A helical minibinder against a response regulator receiver domain

The starting design is an 81-residue minibinder that lays its second helix across the helices and loops of its target, a response regulator receiver domain-containing protein from Alphaproteobacteria. All structures and binding effects here are computed predictions, not experimental measurements.

Target: MSKVQSVAIVDDDIAIREALQDLLKSCGYRTQTFASAEEFLAGCHLGRIGCIILDIKMAGLSGIELQAELVSRDSAPPIIFLTSQFDASVRAAALAAGAIAFLEKPVDDEILLESLKSAMPG

Starting design: SDEDESFSEEERERLVKEARKRFERALKKIVKKFGKSPEVNKKLSDYEFYFQMLAKLILRGKKSKKKYKKLMKFIEELEKV

Backbone model:
């Protein structure tokens, strides 16, 4: 019996959240969306999250700070960062802390979906 | 069915091409009005990513009429910025 898991989308831009949700649903993924790291921490059910697509620059806690919090709890699902701002040292730190991928917007949807397949092989 | 909710392939390509031109004009107006800064550049990258995601969904044909309406509403809001 397979466990149904969702992709969490954490991005402060409602248009990005809706478009990512549409894309992923069209590929058969279940999704949950959150406008902030704080909303994610308050509202998520980590046992049902198979992967997090995570923006870095957000009001309040950053995506990097959210990664650190989840790692400190020994409960981080796979994380794919999807950010508009590249920083090589941030990328290196995110990957070293266990991120599956660090992707720069705009990213080709096939690359994003390949990263999700790697994170949620089924 | 999904086909009943979609444009033909030729229509989808034409509509996306027309939407791209209008979108690029809207972005140029935003750059002229606000200049280039890290904050503006982040917004432009988000807008470009959103356009690309919806355009690809439209081109794939599933529920393309609904996706096209969503894309055009987005562009109309950008034109007001």
């Amino acid at each position: 019996m397979s466990k149904v898991q969702s992709v969490a989308i954490v991005d402060d831009d409602i248009a990005i959240r809706e478009a990512l949700q549409d894309l992923l649903k069209s590929c058969g993924y279940r999704t949950q969306t959150f406008a902030s790291a704080e909303e994610f921490l308050a509202g998520c059910h980590l046992g049902r999250i198979g992967c997090i697509i995570l923006d870095i620059k957000m009001a309040g806690l950053s995506g990097i700070e959210l990664q650190a919090e989840l790692v400190s709890r020994d409960s981080a699902p796979p994380i794919i960062f999807l950010t508009s701002q590249f920083d090589a040292s941030v990328r290196a730190a995110a990957l070293a802390a266990g991120a599956i991928a660090f992707l720069e917007k705009p990213v080709d949807d096939e690359i994003l979906l390949e990263s999700l397949k790697s994170a949620m092989p089924g | 069915s999904d086909e009943d909710e979609s444009f033909s392939e030729e229509e989808r390509e034409r509509l996306v091409k027309e939407a791209r031109k209008r979108f690029e004009r809207a972005l140029k107006k935003i750059v002229k009005k606000f200049g280039k800064s890290p904050e503006v550049n982040k917004k432009l990258s988000d807008y470009e990513f959103y356009f690309q995601m919806l355009a690809k969904l439209i081109l794939r044909g599933k529920k393309s009429k609904k996706k096209y309406k969503k894309l055009m509403k987005f562009i109309e809001e950008l034109e007001k910025v």

The binder's Phe49 sits among target residues Ile16, Leu20, Leu82, Lys105, Pro106 and Val107, while its Tyr50, Met53 and Leu57 follow the target helix from Ala15 to Leu23. Binder Asp46 pairs with target Lys105, and from the binder's third helix Lys67 and Lys70 reach target Asp22. Each mutant is made from, and compared with, the best design so far, called the template.

With M53L, the predicted affinity of the binder for the target rises. Leucine covers target Ala19 and Leu20 as methionine does, and its less flexible side chain may fit them more economically. The gain comes despite lost salt bridges to target Asp55 and Asp108, and this mutant becomes the template.

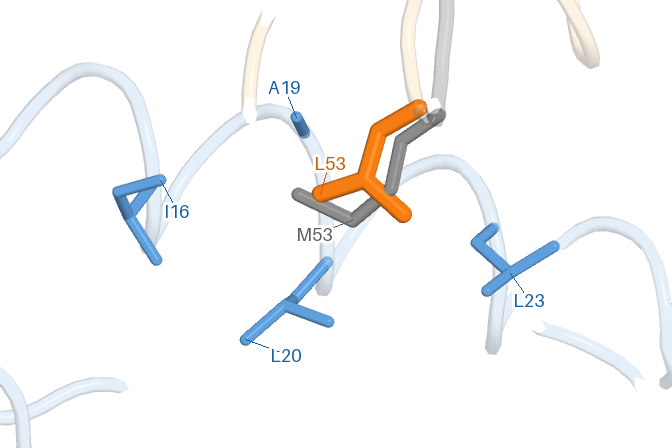
M53L beside target Ile16, Ala19, Leu20 and Leu23, with the old side chain gray, the new one orange and target residues blue. Each close-up shows one of several predicted models, with close polar atoms joined by dashes; some don't hold up in repeat predictions, and the text doesn't count them.

With D46K, the binder appears in the model to bind far less tightly. Aspartate, though close to target Asp13, hydrogen bonds to target Ser84 and pairs with target Lys105. The mutant has no reliable placement, plausibly because like charges now replace that salt bridge.

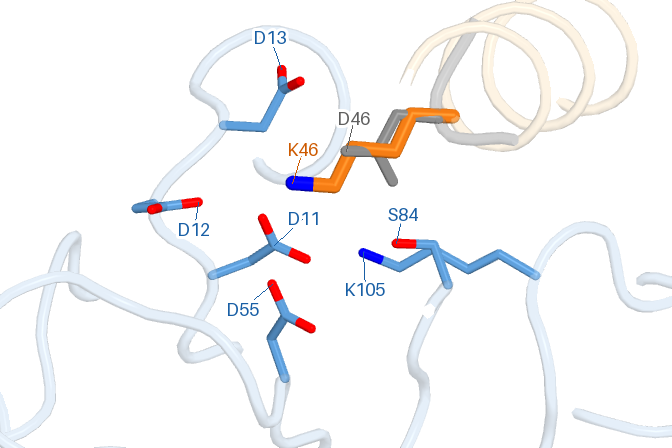
D46K among target Asp11, Asp12, Asp13, Asp55, Ser84 and Lys105.

The S45A mutant brings no predicted gain or loss, so the template stands. Serine rests against target Ser84, whereas alanine only grazes it and the target's Lys105 and Pro106. The hydroxyl seems to contribute little.

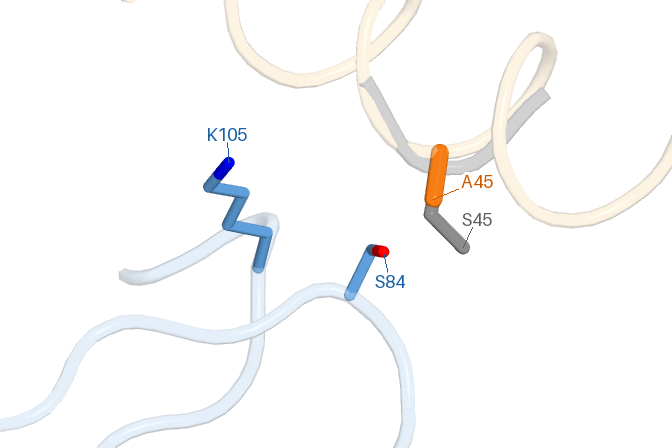
S45A near target Ser84 and Lys105.

With D46S, computed binding comes out far weaker than for the template. Serine can hydrogen bond but cannot supply aspartate's salt bridge to target Lys105, and no dependable complex emerges. Removing the negative charge is apparently damaging even without reversing it.

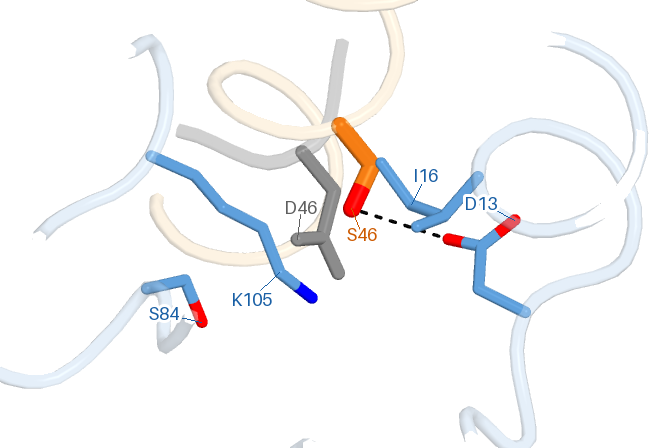
D46S with target Asp13, Ile16, Ser84 and Lys105.

With K42L, predicted affinity stays about where it was, and the mutation is not kept. Both side chains lie against target Ser84 and Gln85, suggesting that this contact does not need a charge.

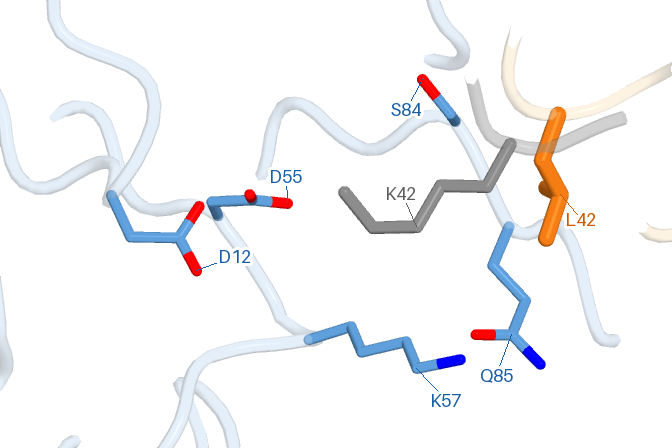
K42L near target Asp12, Asp55, Lys57, Ser84 and Gln85.

With D46E, the binder is predicted to bind more tightly, giving a new template. Glutamate keeps the salt bridge to target Lys105 and leans on target Ser84, where aspartate makes a hydrogen bond. Its extra methylene may place the charge more comfortably, although it now lies near the target's Asp55 as well as Asp13.

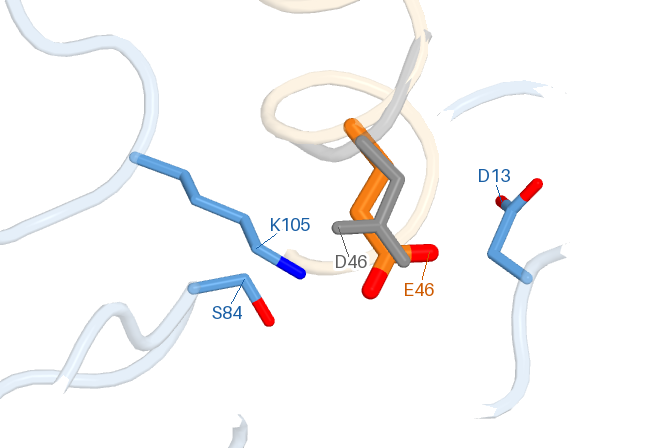
D46E beside target Asp13, Ser84 and Lys105.

The mutant combining F49H and K67Q is one to drop, with far worse predicted binding. Histidine puts a smaller, polar ring into phenylalanine's largely hydrophobic pocket, and glutamine cannot keep lysine's salt bridge to target Asp22. The binder's placement becomes uncertain, and either mutation could be responsible.

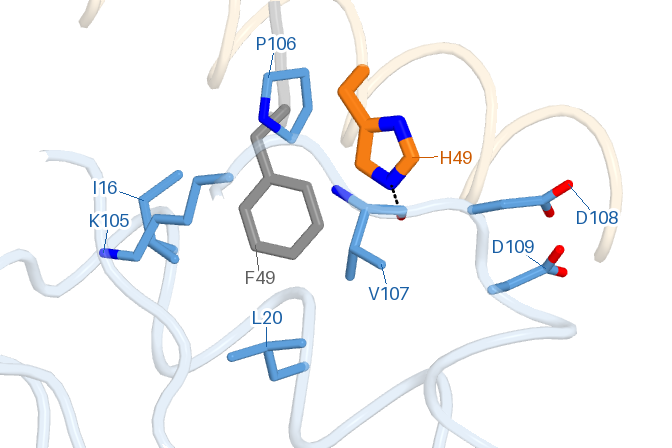
F49H among target Ile16, Leu20 and Lys105 through Asp109.

With E46L, modelled binding comes out far weaker than for the template. Leucine offers similar bulk but no carboxylate for target Lys105, and the mutant finds no convincing bound arrangement. Packing alone seems unable to replace the charge pair.

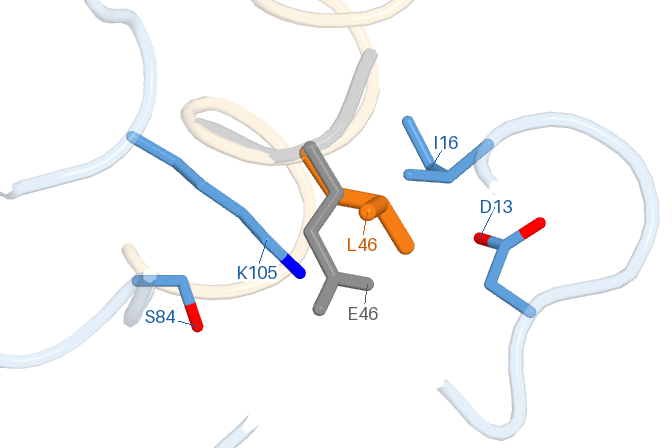
E46L laid onto the earlier design's pose, with target Asp13, Ile16, Ser84 and Lys105.

With K67Y, predicted affinity rises, and the mutation joins the template. Lysine's salt bridge to target Asp22 gives way to a tyrosine that both hydrogen bonds to that residue and packs against it. This broader contact may outweigh the lost charge pairs, which include binder Arg60 with target Asp109.

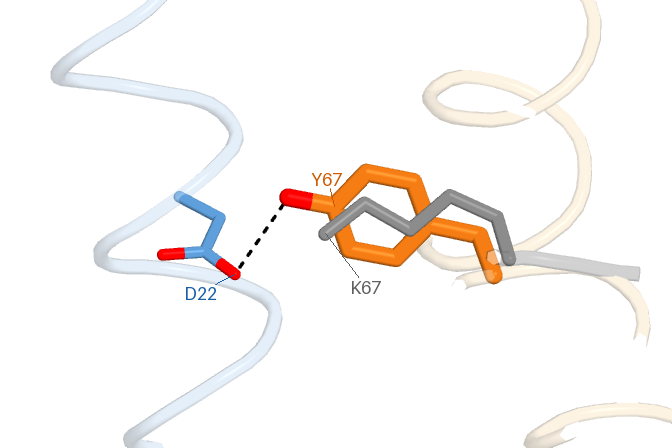
K67Y beside target Asp22.

With S45F and E48F together, the binder is expected to bind far less tightly. In the template, its Ser45 skims target Ser84, Lys105 and Pro106, and its Glu48 rests on that proline. The aromatic rings may crowd these loops, but the mutant's pose is too uncertain to tell.

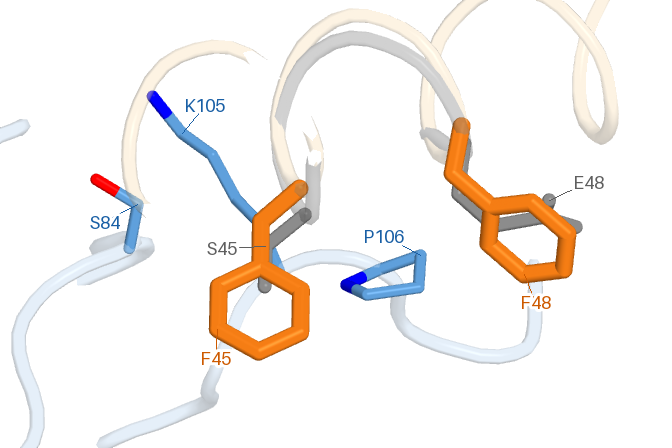
S45F and E48F near target Ser84, Lys105 and Pro106.

The S45A mutant, now made on the current template, again shows no predicted gain or loss. Either side chain only brushes target Ser84, Lys105 and Pro106, consistent with a site that accepts small residues. Serine stays.

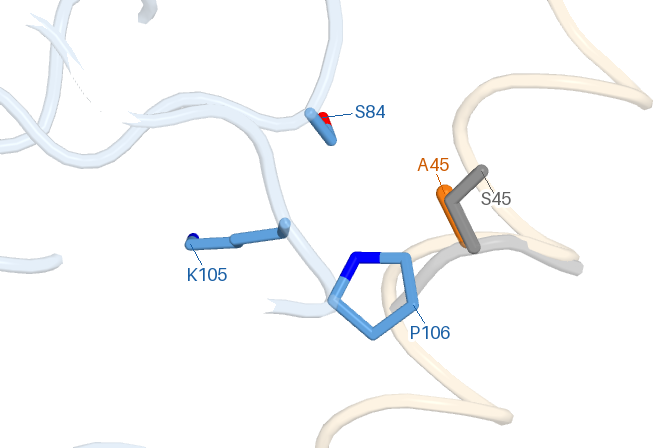
S45A with target Ser84, Lys105 and Pro106.

With E46D and Y50F, computed binding comes out weaker than for the template. Aspartate retains the polar bonds to target Ser84 and Lys105, while phenylalanine keeps tyrosine's contacts with target Ala15 and Ala19 and adds Ile16. These contacts do not explain the decline. The earlier D46E result points toward the shorter acid, but Y50F is not isolated.

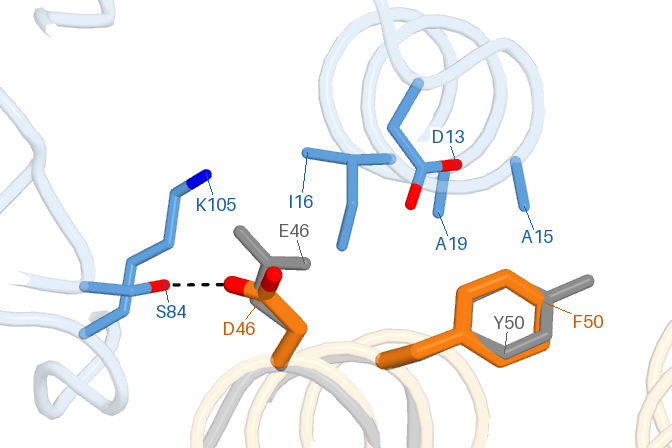
E46D and Y50F with target Asp13, Ala15, Ile16, Ala19, Ser84 and Lys105.

With K70G, predicted affinity falls. Lysine only just reaches target Glu18, and glycine makes no lasting contact, so little is lost directly. Glycine may instead destabilize the binder's third helix, or the positive charge may help near this acidic surface.

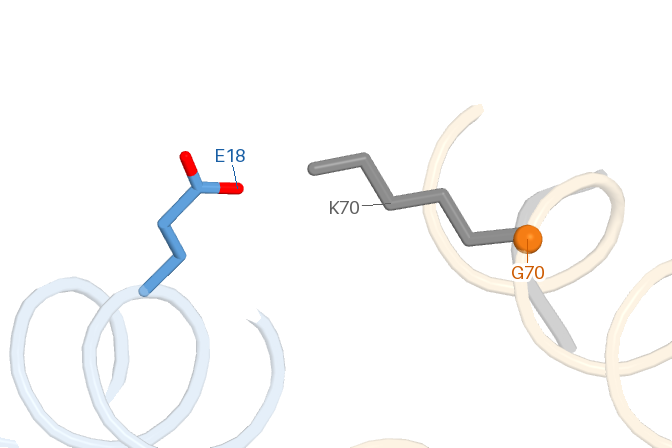
K70G near target Glu18.

With K42A and E48K, the binder appears in the model to bind more tightly, and both mutations are carried forward. Alanine settles against target Gln85, replacing a lysine that grazes target Lys57 and Ser84, while the new lysine keeps glutamate's contact with target Pro106. Binder Ser45 and Glu46 gain packing on target Ser84 and Lys105 respectively, and binder Gln52 gains a hydrogen bond to the backbone of target Val107. The helix seems to seat more closely, though neither mutation can take sole credit.

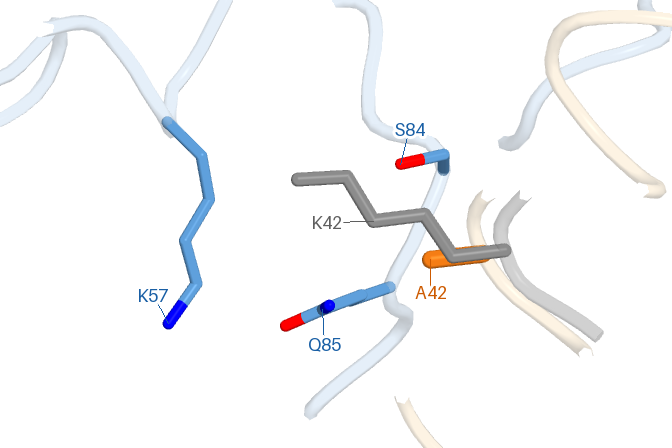
K42A beside target Lys57, Ser84 and Gln85.

The mutant carrying F49A and L54M is dropped, as it is predicted to bind worse. Alanine still meets target Lys105 and Pro106 but loses the ring's reach to Ile16, Leu82 and Val107. Binder position 54 hardly engages target Ala19 with either side chain, so the emptied pocket is the likelier, though unproven, cause.

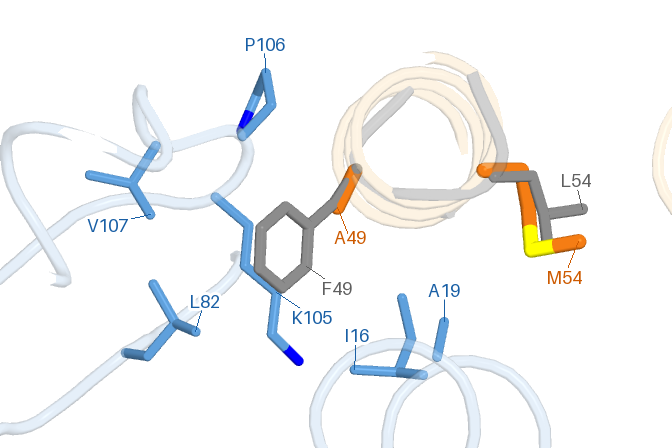
F49A and L54M with target Ile16, Ala19, Leu82, Lys105, Pro106 and Val107.

With E46A and Y50M, modelled binding comes out far weaker than for the template. Alanine gives up glutamate's salt bridge, hydrogen bond and packing, leaving a faint touch on target Ser84. Methionine holds target Ala15 and Ile16 but loses Ala19. Both may contribute, although the result matches the other removals of the acid at binder position 46.

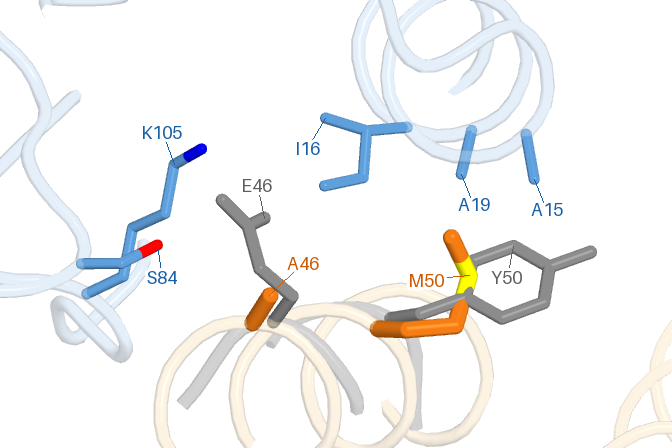
E46A and Y50M with target Ala15, Ile16, Ala19, Ser84 and Lys105.

With Y50R and K70R, predicted affinity falls sharply. The arginines form new salt bridges to target Asp13 and Glu18 respectively, but tyrosine's packing on target Ala19 disappears, as does that of binder Glu46 on target Ile16. Surface salt bridges compete with water and may not repay lost packing.

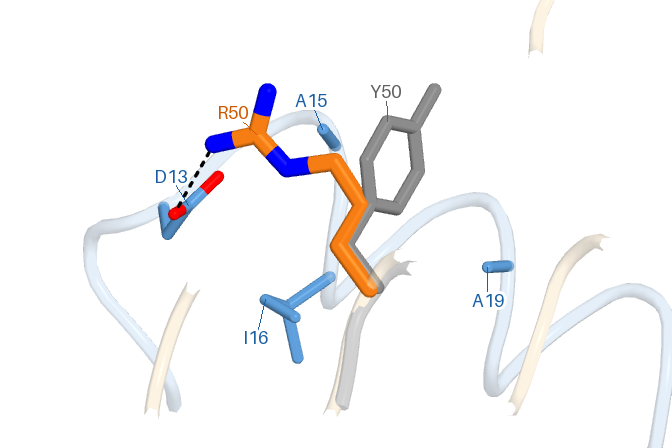
Y50R near target Asp13, Ala15, Ile16 and Ala19.

With K48L and L53E, the binder is predicted to bind far less tightly, and it cannot be placed reliably. L53E puts a carboxylate where leucine covers nonpolar target Ala19 and Leu20, probably at a high cost in desolvation. Replacing the lysine beside target Pro106 may also matter.

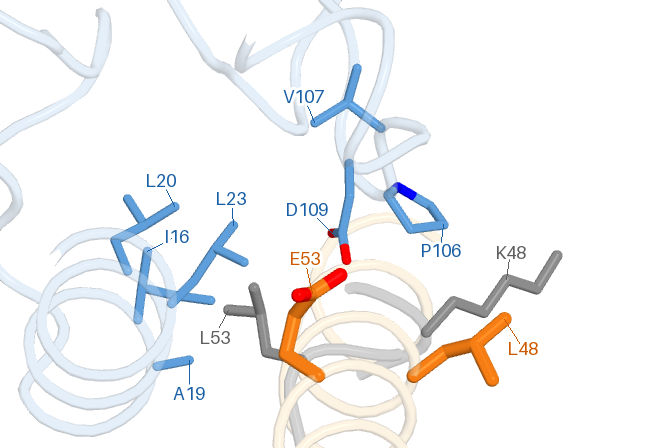
L53E and K48L with target Ile16, Ala19, Leu20, Leu23, Pro106, Val107 and Asp109.

The mutant with Y50R alone is set aside, with worse predicted binding. Arginine again pairs with target Asp13 and touches Ala15, but loses tyrosine's contacts with Ile16 and Ala19. This patch seems to prefer a ring. The decline is smaller than with K70R included, suggesting that K70R adds a cost in that pairing.

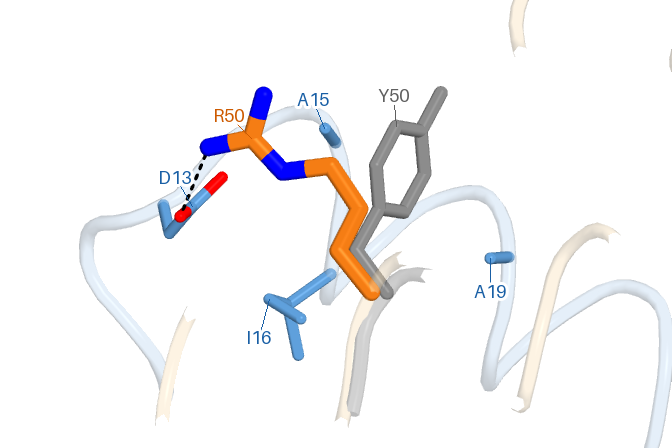
Y50R beside target Asp13, Ala15, Ile16 and Ala19.

The best design overall carries K42A, D46E, E48K, M53L and K67Y. It is predicted to bind far better than the starting design, with a confidently modelled interface.

Final design: SDEDESFSEEERERLVKEARKRFERALKKIVKKFGKSPEVNAKLSEYKFYFQLLAKLILRGKKSKKYYKKLMKFIEELEKV

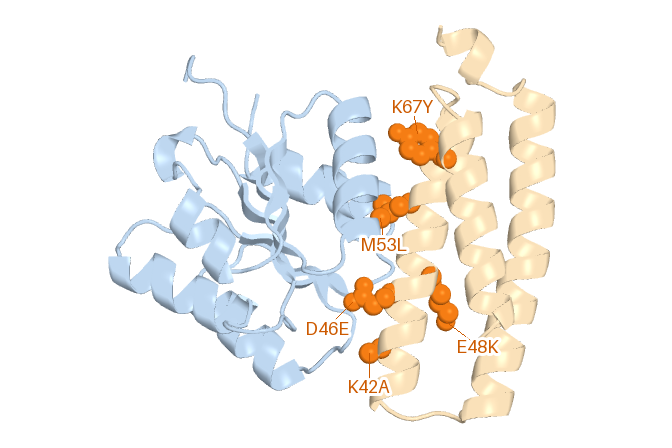
The final complex, with the target pale blue, the binder pale orange and side chains that differ from the start as orange spheres.

For this target, the predictions favor a helix presenting an acid beside a hydrophobic strip. At binder position 46, glutamate does better than aspartate in the site formed by target Lys105 and Ser84. The strip is best served by the binder's Phe49 in the pocket between target Ile16, Leu82 and Val107, its Tyr50 over target Ala15, Ile16 and Ala19, and its Leu53 on target Ala19 and Leu20.

At the binder's edges, the predictions favor Tyr67 against target Asp22, a small residue at position 45, lysine at 70, and Ala42 with Lys48 as a pair. They argue most strongly against removing the acid at 46, and also against arginine at 50 or glycine at 70. On the less direct evidence of double mutants, they also discourage a small or polar residue at 49, an acid at 53, and bulky rings at 45 and 48 together.